# Substitutions in a minibinder against a restriction endonuclease

The target is a restriction endonuclease from the Terrabacteria group.

Target sequence: MPVIRIPDPIYKRLQALAVPFEDTPITVIEKLLNEYEARYQPQQVSETENYRVIEPDAVSNLHHTRVLRAVIGGQEIHQPNWNKIVDAAHEIAIRQGFSVEDLIKLTLSHVVKGEKINSGFHYLPEVNISIQGVDSNLAWRNTLHLMKNLKMPIEIYFEWRDKEGAAYPGEKGKFIWNAK

Starting binder sequence: NELKEIAREEIKLINQANKEADKIEKRHKKVVREDEKIDGKLARKVSDLIDAIKDFLDDQKEEAERILKQ

Here is the predicted structure of the unmutated complex.
């Protein structure tokens, strides 16, 4: 059993997080580890399952799909969906140094500077832009276009729901684009 | 057996609920697109809720179908 020494300043921080009469230092550490692992553990995608590899530019109809896992520009998207993927791509563009004006010229999405809360726009406060929501087909098109221009990678795993109107009902697909 | 009959009834309920979720989603998307007064943050939350409901229904249907194959 390993034994560690905890400096007083760090120990006091653990105490501040403890629930009185319920926690010990070890239970607090365990809670923190569980939260960290939950935050950074991607939704599991079975590597043995057969995923249709979709050519980035050969778009199948993505109607009736759900996103299983998404890594955009090296960033894992928590509880991903198509609109969060679009949001992440635009956030990355701003953090990479694009001005909002240049992003508006480049992107296929409808973007404005600042908060706009109507007509299907969603505000991204960390980068001070608003983006109009799109369906899954446009979400992929717009994300690919932007990430190609940023020269940053895309890895998306998804499935078609098992229902009428899906292109491949019940099947799984993936989009992999490696920046060159 | 009795468990399989429950599973069949559950699948029927899931299919009906899925149809209703699709109807609500279609109306939601139309209203959000056409009405300038709709709060985009709320619209996004409702869309995410509809997706979560459909995910739950898909997962329950898969489990019910697994029971039928036993």
């Amino acid at each position: 059993m390993p034994v560690i020494r905890i400096p007083d300043p760090i120990y006091k921080r653990l105490q501040a997080l403890a629930v009185p009469f319920e926690d010990t230092p070890i239970t607090v550490i365990e809670k923190l580890l569980n939260e960290y692992e939950a935050r950074y553990q991607p939704q599991q995608v079975s590597e043995t399952e057969n995923y249709r590899v979709i050519e980035p530019d050969a778009v199948s109809n993505l109607h009736h799909t759900r996103v299983l896992r998404a890594v955009i520009g090296g960033q894992e998207i928590h509880q991903p969906n198509w609109n969060k993927i679009v949001d992440a791509a635009h956030e990355i563009a701003i953090r990479q140094g694009f001005s909002v004006e240049d992003l508006i010229k480049l992107t296929l999405s409808h973007v404005v500077k600042g908060e706009k809360i109507n007509s299907g726009f969603h505000y991204l406060p960390e980068v001070n832009i608003s983006i109009q929501g799109v369906d899954s087909n446009l979400a992929w098109r717009n994300t690919l276009h932007l990430m190609k221009n940023l020269k940053m990678p895309i890895e998306i795993y998804f499935e078609w729901r098992d229902k009428e109107g899906a292109a491949y009902p019940g099947e799984k697909g993936k989009f992999i684009w490696n920046a060159k | 057996n009795e468990l399989k009959e429950i599973a069949r009834e559950e699948i029927k309920l899931i299919n009906q609920a899925n149809k209703e979720a699709d109807k609500i989603e279609k109306r939601h998307k139309k209203v959000v697109r056409e009405d300038e007064k709709i709060d985009g943050k709320l619209a996004r939350k409702v869309s995410d809720l509809i997706d979560a409901i459909k995910d739950f229904l898909d997962d329950q249907k898969e489990e019910a179908e697994r029971i039928l194959k036993q």

All structures and binding effects described here are computed, and none is measured.

## K12S/I38G/G40S/K54P

In the starting binder, K12 makes no lasting contact, I38 grazes target I117 and N118, G40 hydrogen-bonds backbone to backbone with I117, and K54 lies against target R161, near K163. The mutant scores below the start and has no reliable pose. A proline inside helix 2 could distort it, although the four substitutions cannot be separated.

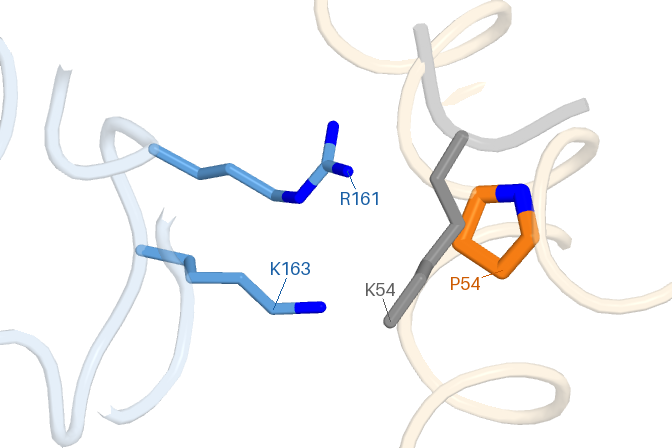
K54P is overlaid on the earlier pose, with the old side chain gray, the new one orange, and target R161 and K163 blue. Here and below, any dashes link polar atoms that lie close in one sampled model; the text counts only contacts that most of the models share.

## D35L/I38G

Both positions lie in the binder's loop, where D35 brushes target S119 and I38 brushes I117 and N118. The pair is predicted to impair binding, and the mutant cannot be placed with confidence. Such light contacts explain little, so the cause may be a change in loop shape or flexibility.

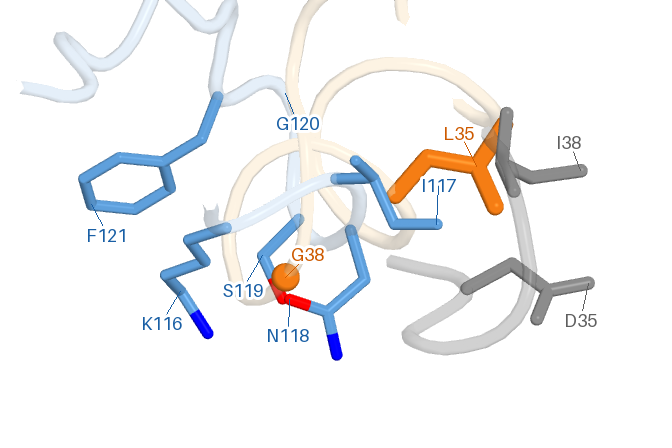
I38G and D35L are laid onto the earlier pose beside target I117, N118 and S119.

## I38G/R44E

The loop glycine now accompanies a charge reversal at binder R44, which rests on target N83 and H122 and forms a salt bridge with D87. Predicted binding is weaker than for the start, with no convincing pose. Glutamate would face a like charge in D87, though I38G may contribute too.

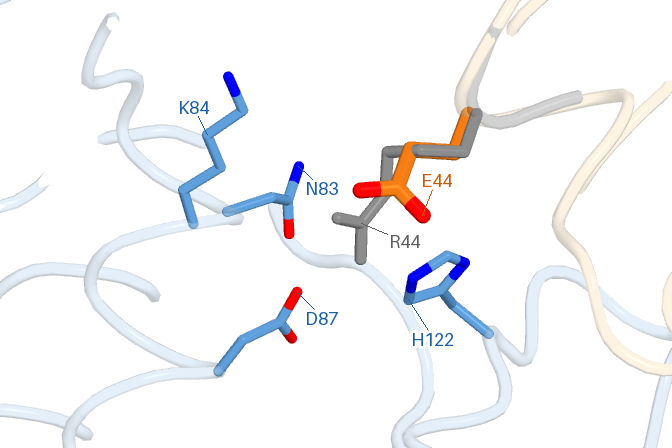
R44E is superimposed on the earlier pose near target N83, D87 and H122.

## R44D/D48S/D55E/D58W

Along helix 2, binder R44 pairs with target D87, D48 hydrogen-bonds to target N81, D55 bridges target R66 and R161, and D58 also pairs with R161. Replacing all four is computed to be unfavorable, so the start remains the best design so far. No dependable pose emerges, plausibly because so much polar pairing is disturbed at once.

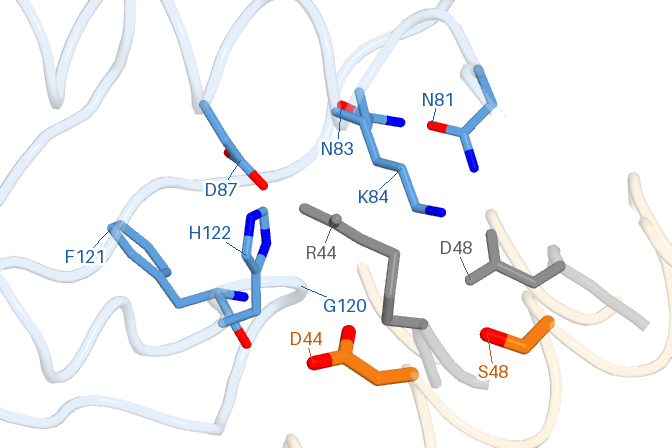
R44D and D48S are shown with target N81, N83, D87 and H122.

## K54S/E62K

Binder K54 holds its positive charge close to target R161 and K163, while E62, two turns along helix 2, has no stable partner. This mutant scores far above the start and becomes the best design so far.

S54 still touches R161, without the repulsion, and K62 forms a salt bridge with target E159, despite lying near target R66 and K172. Binder D58 switches its salt bridge from R161 to R66, and binder D48 loses its bond to target N81. Better charge matching is the likely explanation, and either substitution could supply it.

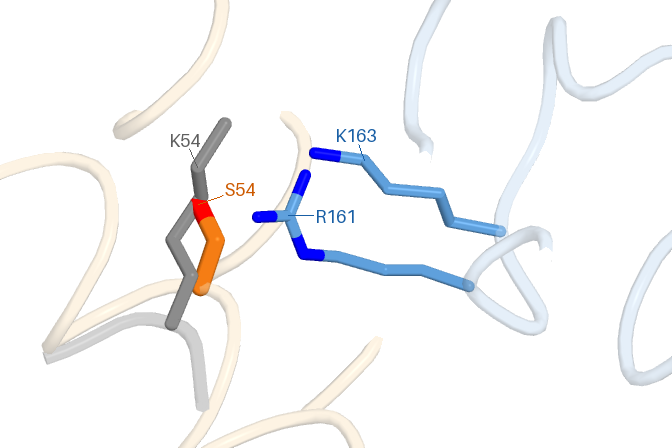
K54S is shown next to target R161 and K163.

## R44Y/K61S

In the new background, binder R44 pairs with target D87 and hydrogen-bonds to H122. Binder K61 holds target D162 through packing, a salt bridge and a hydrogen bond to its backbone. The substitutions are predicted to be highly damaging. Y44 lies against target N83 and H122 without replacing arginine's polar bonds, and S61 makes no lasting contact. The cost may come from loosening both ends of the interface together.

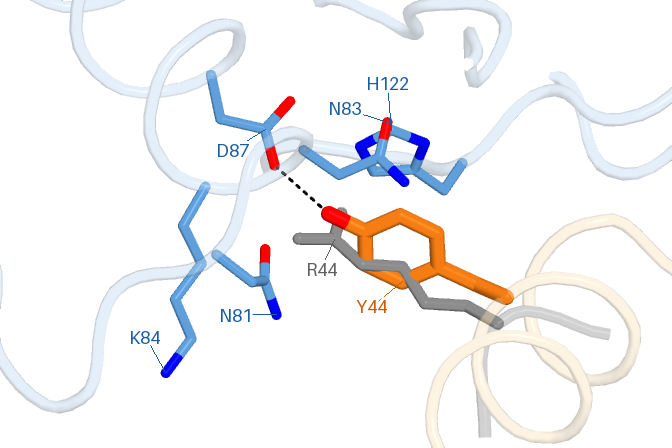
R44Y appears among target N83, D87 and H122.

## D22R/D59E

Binder D22, on helix 1, forms a salt bridge with target K163, and binder D59 forms one with target R66. Predicted binding is much weaker, and the pose is uncertain. Arginine at 22 would turn attraction to K163 into repulsion, which makes it the more obvious suspect, but the longer acid at 59 may also fit poorly.

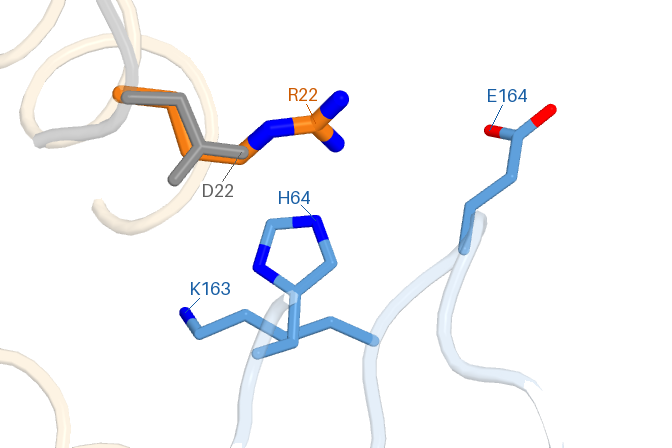
D22R is shown with target H64, K163 and E164.

## S54K/D58E

Binder S54 and D58 both touch target R161, and D58 also pairs with target R66 and bonds to the D162 backbone. The mutant scores far below the best design so far. E58 keeps the backbone bond but loses the salt bridge, while K54 returns a positive charge to the vicinity of R161. This fits the idea that lysine is unwelcome at 54, without isolating it.

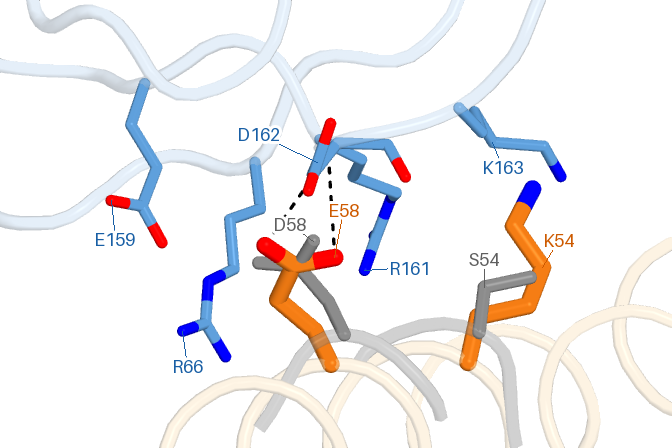
D58E and S54K are drawn with target R66, R161 and D162.

## S54F/D58W

The same serine and aspartate, both against target R161, now give way to aromatic residues. The change is computed to be unfavorable. F54 contacts target R161 and K163, while W58 lies against R161, D162 and G170 and hydrogen-bonds to E159. However, position 58 loses its salt bridge to target R66, and binder K61 loses its packing and hydrogen bond with D162. The rings may displace better interactions than they make.

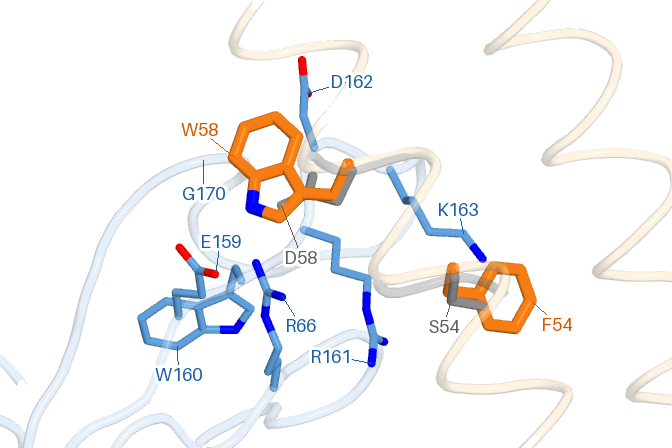
D58W and S54F are shown with target E159, R161, D162, K163 and G170.

## R44Y/D58S

Binder R44 engages target D87 and H122, and binder D58 pairs with target R66 while sitting near the like charge of E159. This combination is predicted to improve binding, and both substitutions are carried forward.

Y44 now hydrogen-bonds to target H122 and the backbones of G120 and G133. S58 keeps its contact with target R161 and its bond to the D162 backbone, with no charge to oppose E159. Binder D51 gains a salt bridge to R161, while binder K61 retains only packing against D162. The same tyrosine lacks those hydrogen bonds in R44Y/K61S, so its value seems to depend on how the rest of the helix settles.

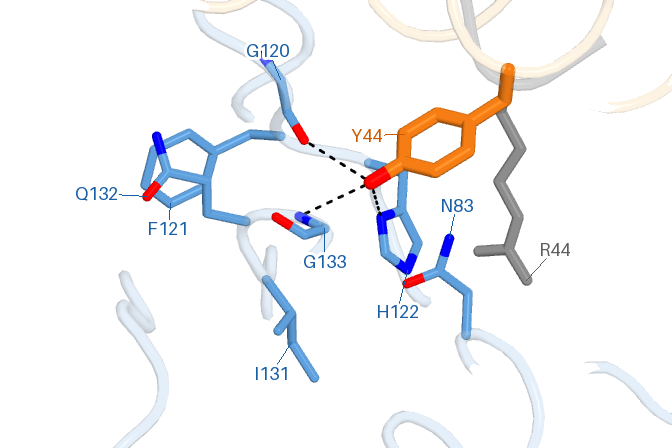
R44Y is shown beside target G120, H122 and G133.

## N18Y/E36Y/I38M/G40S

Binder N18 touches target K163. In and just after the loop, E36 makes a backbone hydrogen bond with target N118, I38 skims target I117 through S119, and G40 bonds to the I117 backbone. Predicted binding is stronger, making this the best design so far.

S40 keeps glycine's backbone bond and adds hydrogen bonds to the backbones of target I117, G120 and F121. Y18 lies against target D162 and K163 and bonds to the D162 backbone. Y36 has no lasting contact and M38 remains peripheral, which suggests that S40 and Y18 matter most, although neither is tested alone.

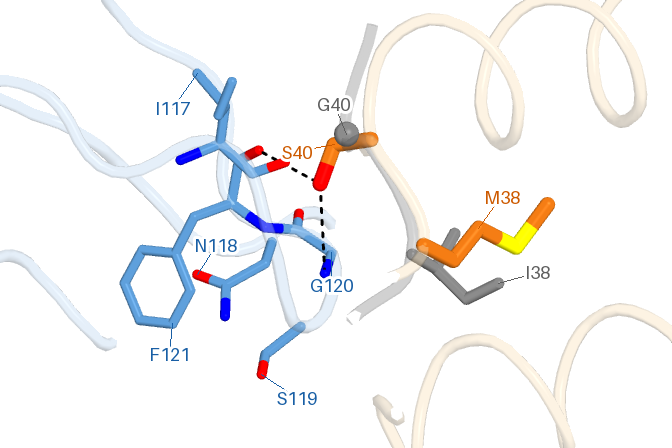
G40S and I38M are drawn alongside target I117 through F121.

## D22E/D35L

Binder D22 still pairs with target K163, whereas D35 in the loop has no regular partner. The mutant is predicted to impair binding severely and yields no reliable pose. The salt bridge may need aspartate's shorter reach, or leucine may upset the loop. Both mutants containing D35L score below their parents, but the contacts do not settle the cause.

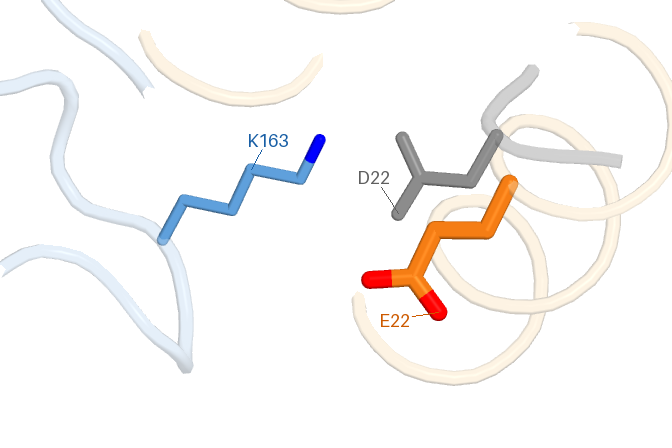
D22E is overlaid on the earlier pose next to target K163.

## K30E/S40K

Binder K30, on helix 1, makes no persistent contact, while S40 nestles against the backbone of target I117, G120 and F121. The pair is computed to be strongly unfavorable. E30 likewise finds no partner, and K40 merely touches I117, having lost serine's hydrogen bonds. Binder Y44 also loses its bonds to target G120 and G133. Lysine is probably too long for this site and shifts the neighboring turn of helix.

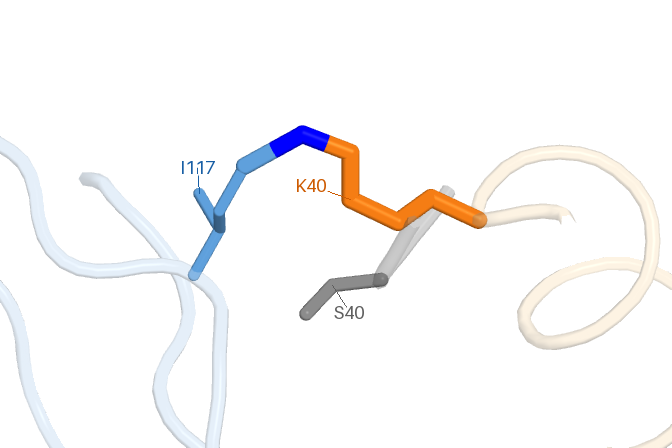
S40K is shown near target I117, with the old binder laid onto the new pose.

## S40E/S58M

Both binder serines bond to target backbone, S40 around I117 and G120, and S58 at D162. Their replacement scores far below the best design so far, with no trustworthy pose. Each new side chain is longer and lacks a hydroxyl, so crowding and lost hydrogen bonds are plausible causes.

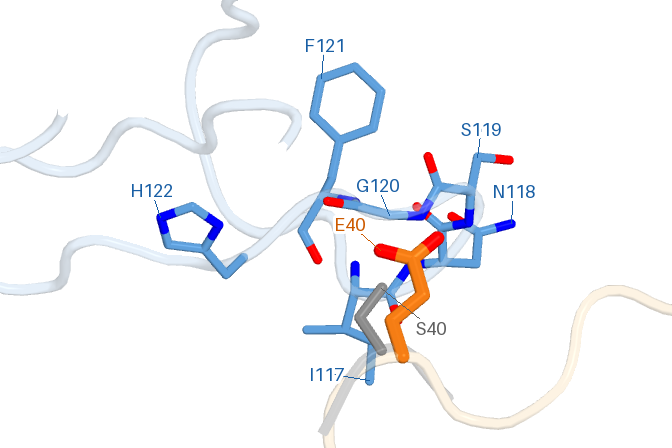
S40E is superimposed on the earlier pose beside target I117, G120 and F121.

## D55K/D59K

Binder D55 forms salt bridges with target R66 and R161, and D59, a turn further on, also pairs with R66. Reversing both charges is predicted to be very damaging. The binder has no well-defined placement, probably because lysines now face the arginines that the acids attract.

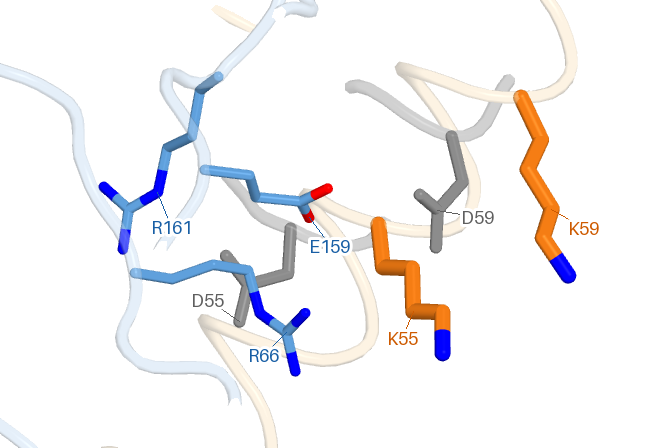
D55K and D59K are shown with target R66, E159 and R161.

## D35I/S54Y/D55Y/K62T

Binder D35 has no stable contact, S54 touches target R161, and D55 bridges target R66 and R161. Binder K62 pairs with target E159 and rests on D162 and G170. Predicted binding is far weaker, and no convincing pose appears. Lost salt bridges and two bulky rings near R161 could each contribute.

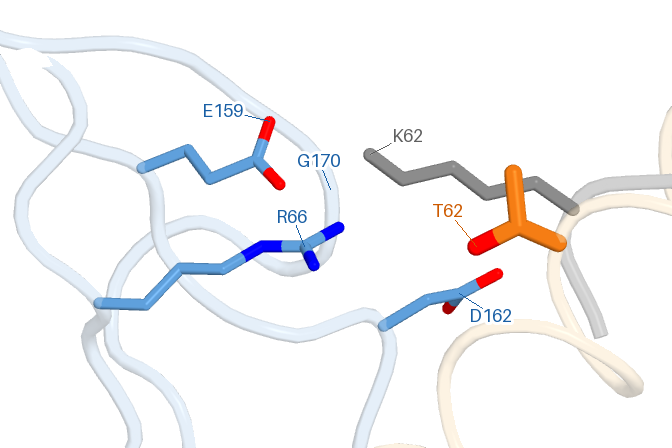
K62T is laid onto the earlier pose near target E159, D162 and G170.

## D39W/K62N

Binder D39, in the loop, only grazes target I117, while K62 reaches target E159, D162 and G170. The mutant scores far below the best design so far and cannot be positioned reliably. A short, neutral asparagine cannot keep the salt bridge to E159, though tryptophan in the loop may carry its own cost.

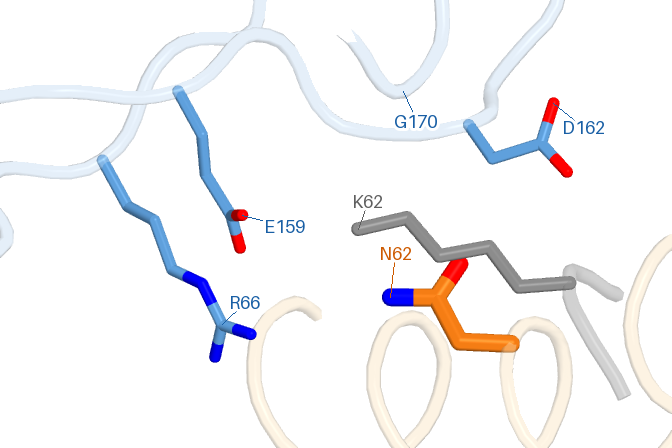
K62N is drawn with target R66, E159, D162 and G170.

## N18Y/E36Y/I38M/G40S/R44Y/K54S/D58S/E62K

The best design overall combines K54S/E62K, R44Y/D58S and N18Y/E36Y/I38M/G40S. Its predicted binding is far stronger than that of the start, and its interface is modelled with confidence.

Final binder sequence: NELKEIAREEIKLINQAYKEADKIEKRHKKVVREDYKMDSKLAYKVSDLIDAISDFLSDQKKEAERILKQ

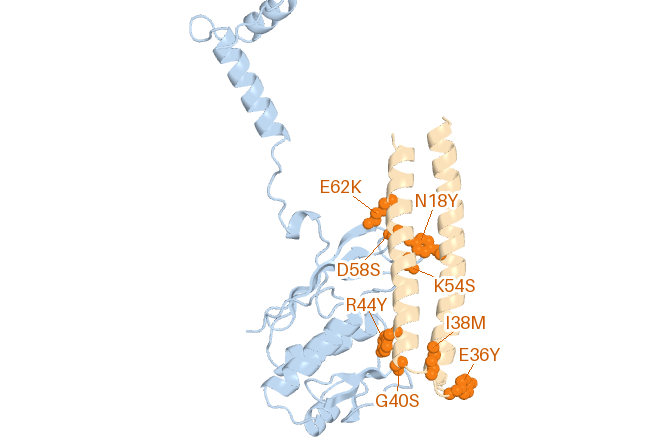
The final complex has the target in pale blue and the binder in pale orange, with side chains that differ from the start as orange spheres.

## What this target wants from a binder

The predictions favor a binder whose helix 2 spans two chemically different patches. Around target I117 to H122, they favor hydrogen bonds to exposed backbone, from a small serine at binder position 40 and a tyrosine at 44 seated to reach target G120 and G133.

At the charged patch, they favor aspartates at binder positions 51, 55 and 59 facing target R66 and R161, with small, neutral serines at 54 and 58. Binder K62 pairs with target E159, and binder K61 lies against target D162. Helix 1 adds Y18 against target D162 and K163, and D22 to pair with K163.

The predictions disfavor long side chains at 40, aromatic bulk at 54 and 58, proline within helix 2, positive charge at 22, 54, 55 or 59, and loss of lysine at 61 or 62. Even aspartate-to-glutamate swaps appear only in mutants that score below their parents. Because every mutant carries several substitutions, these preferences remain inferences from combinations.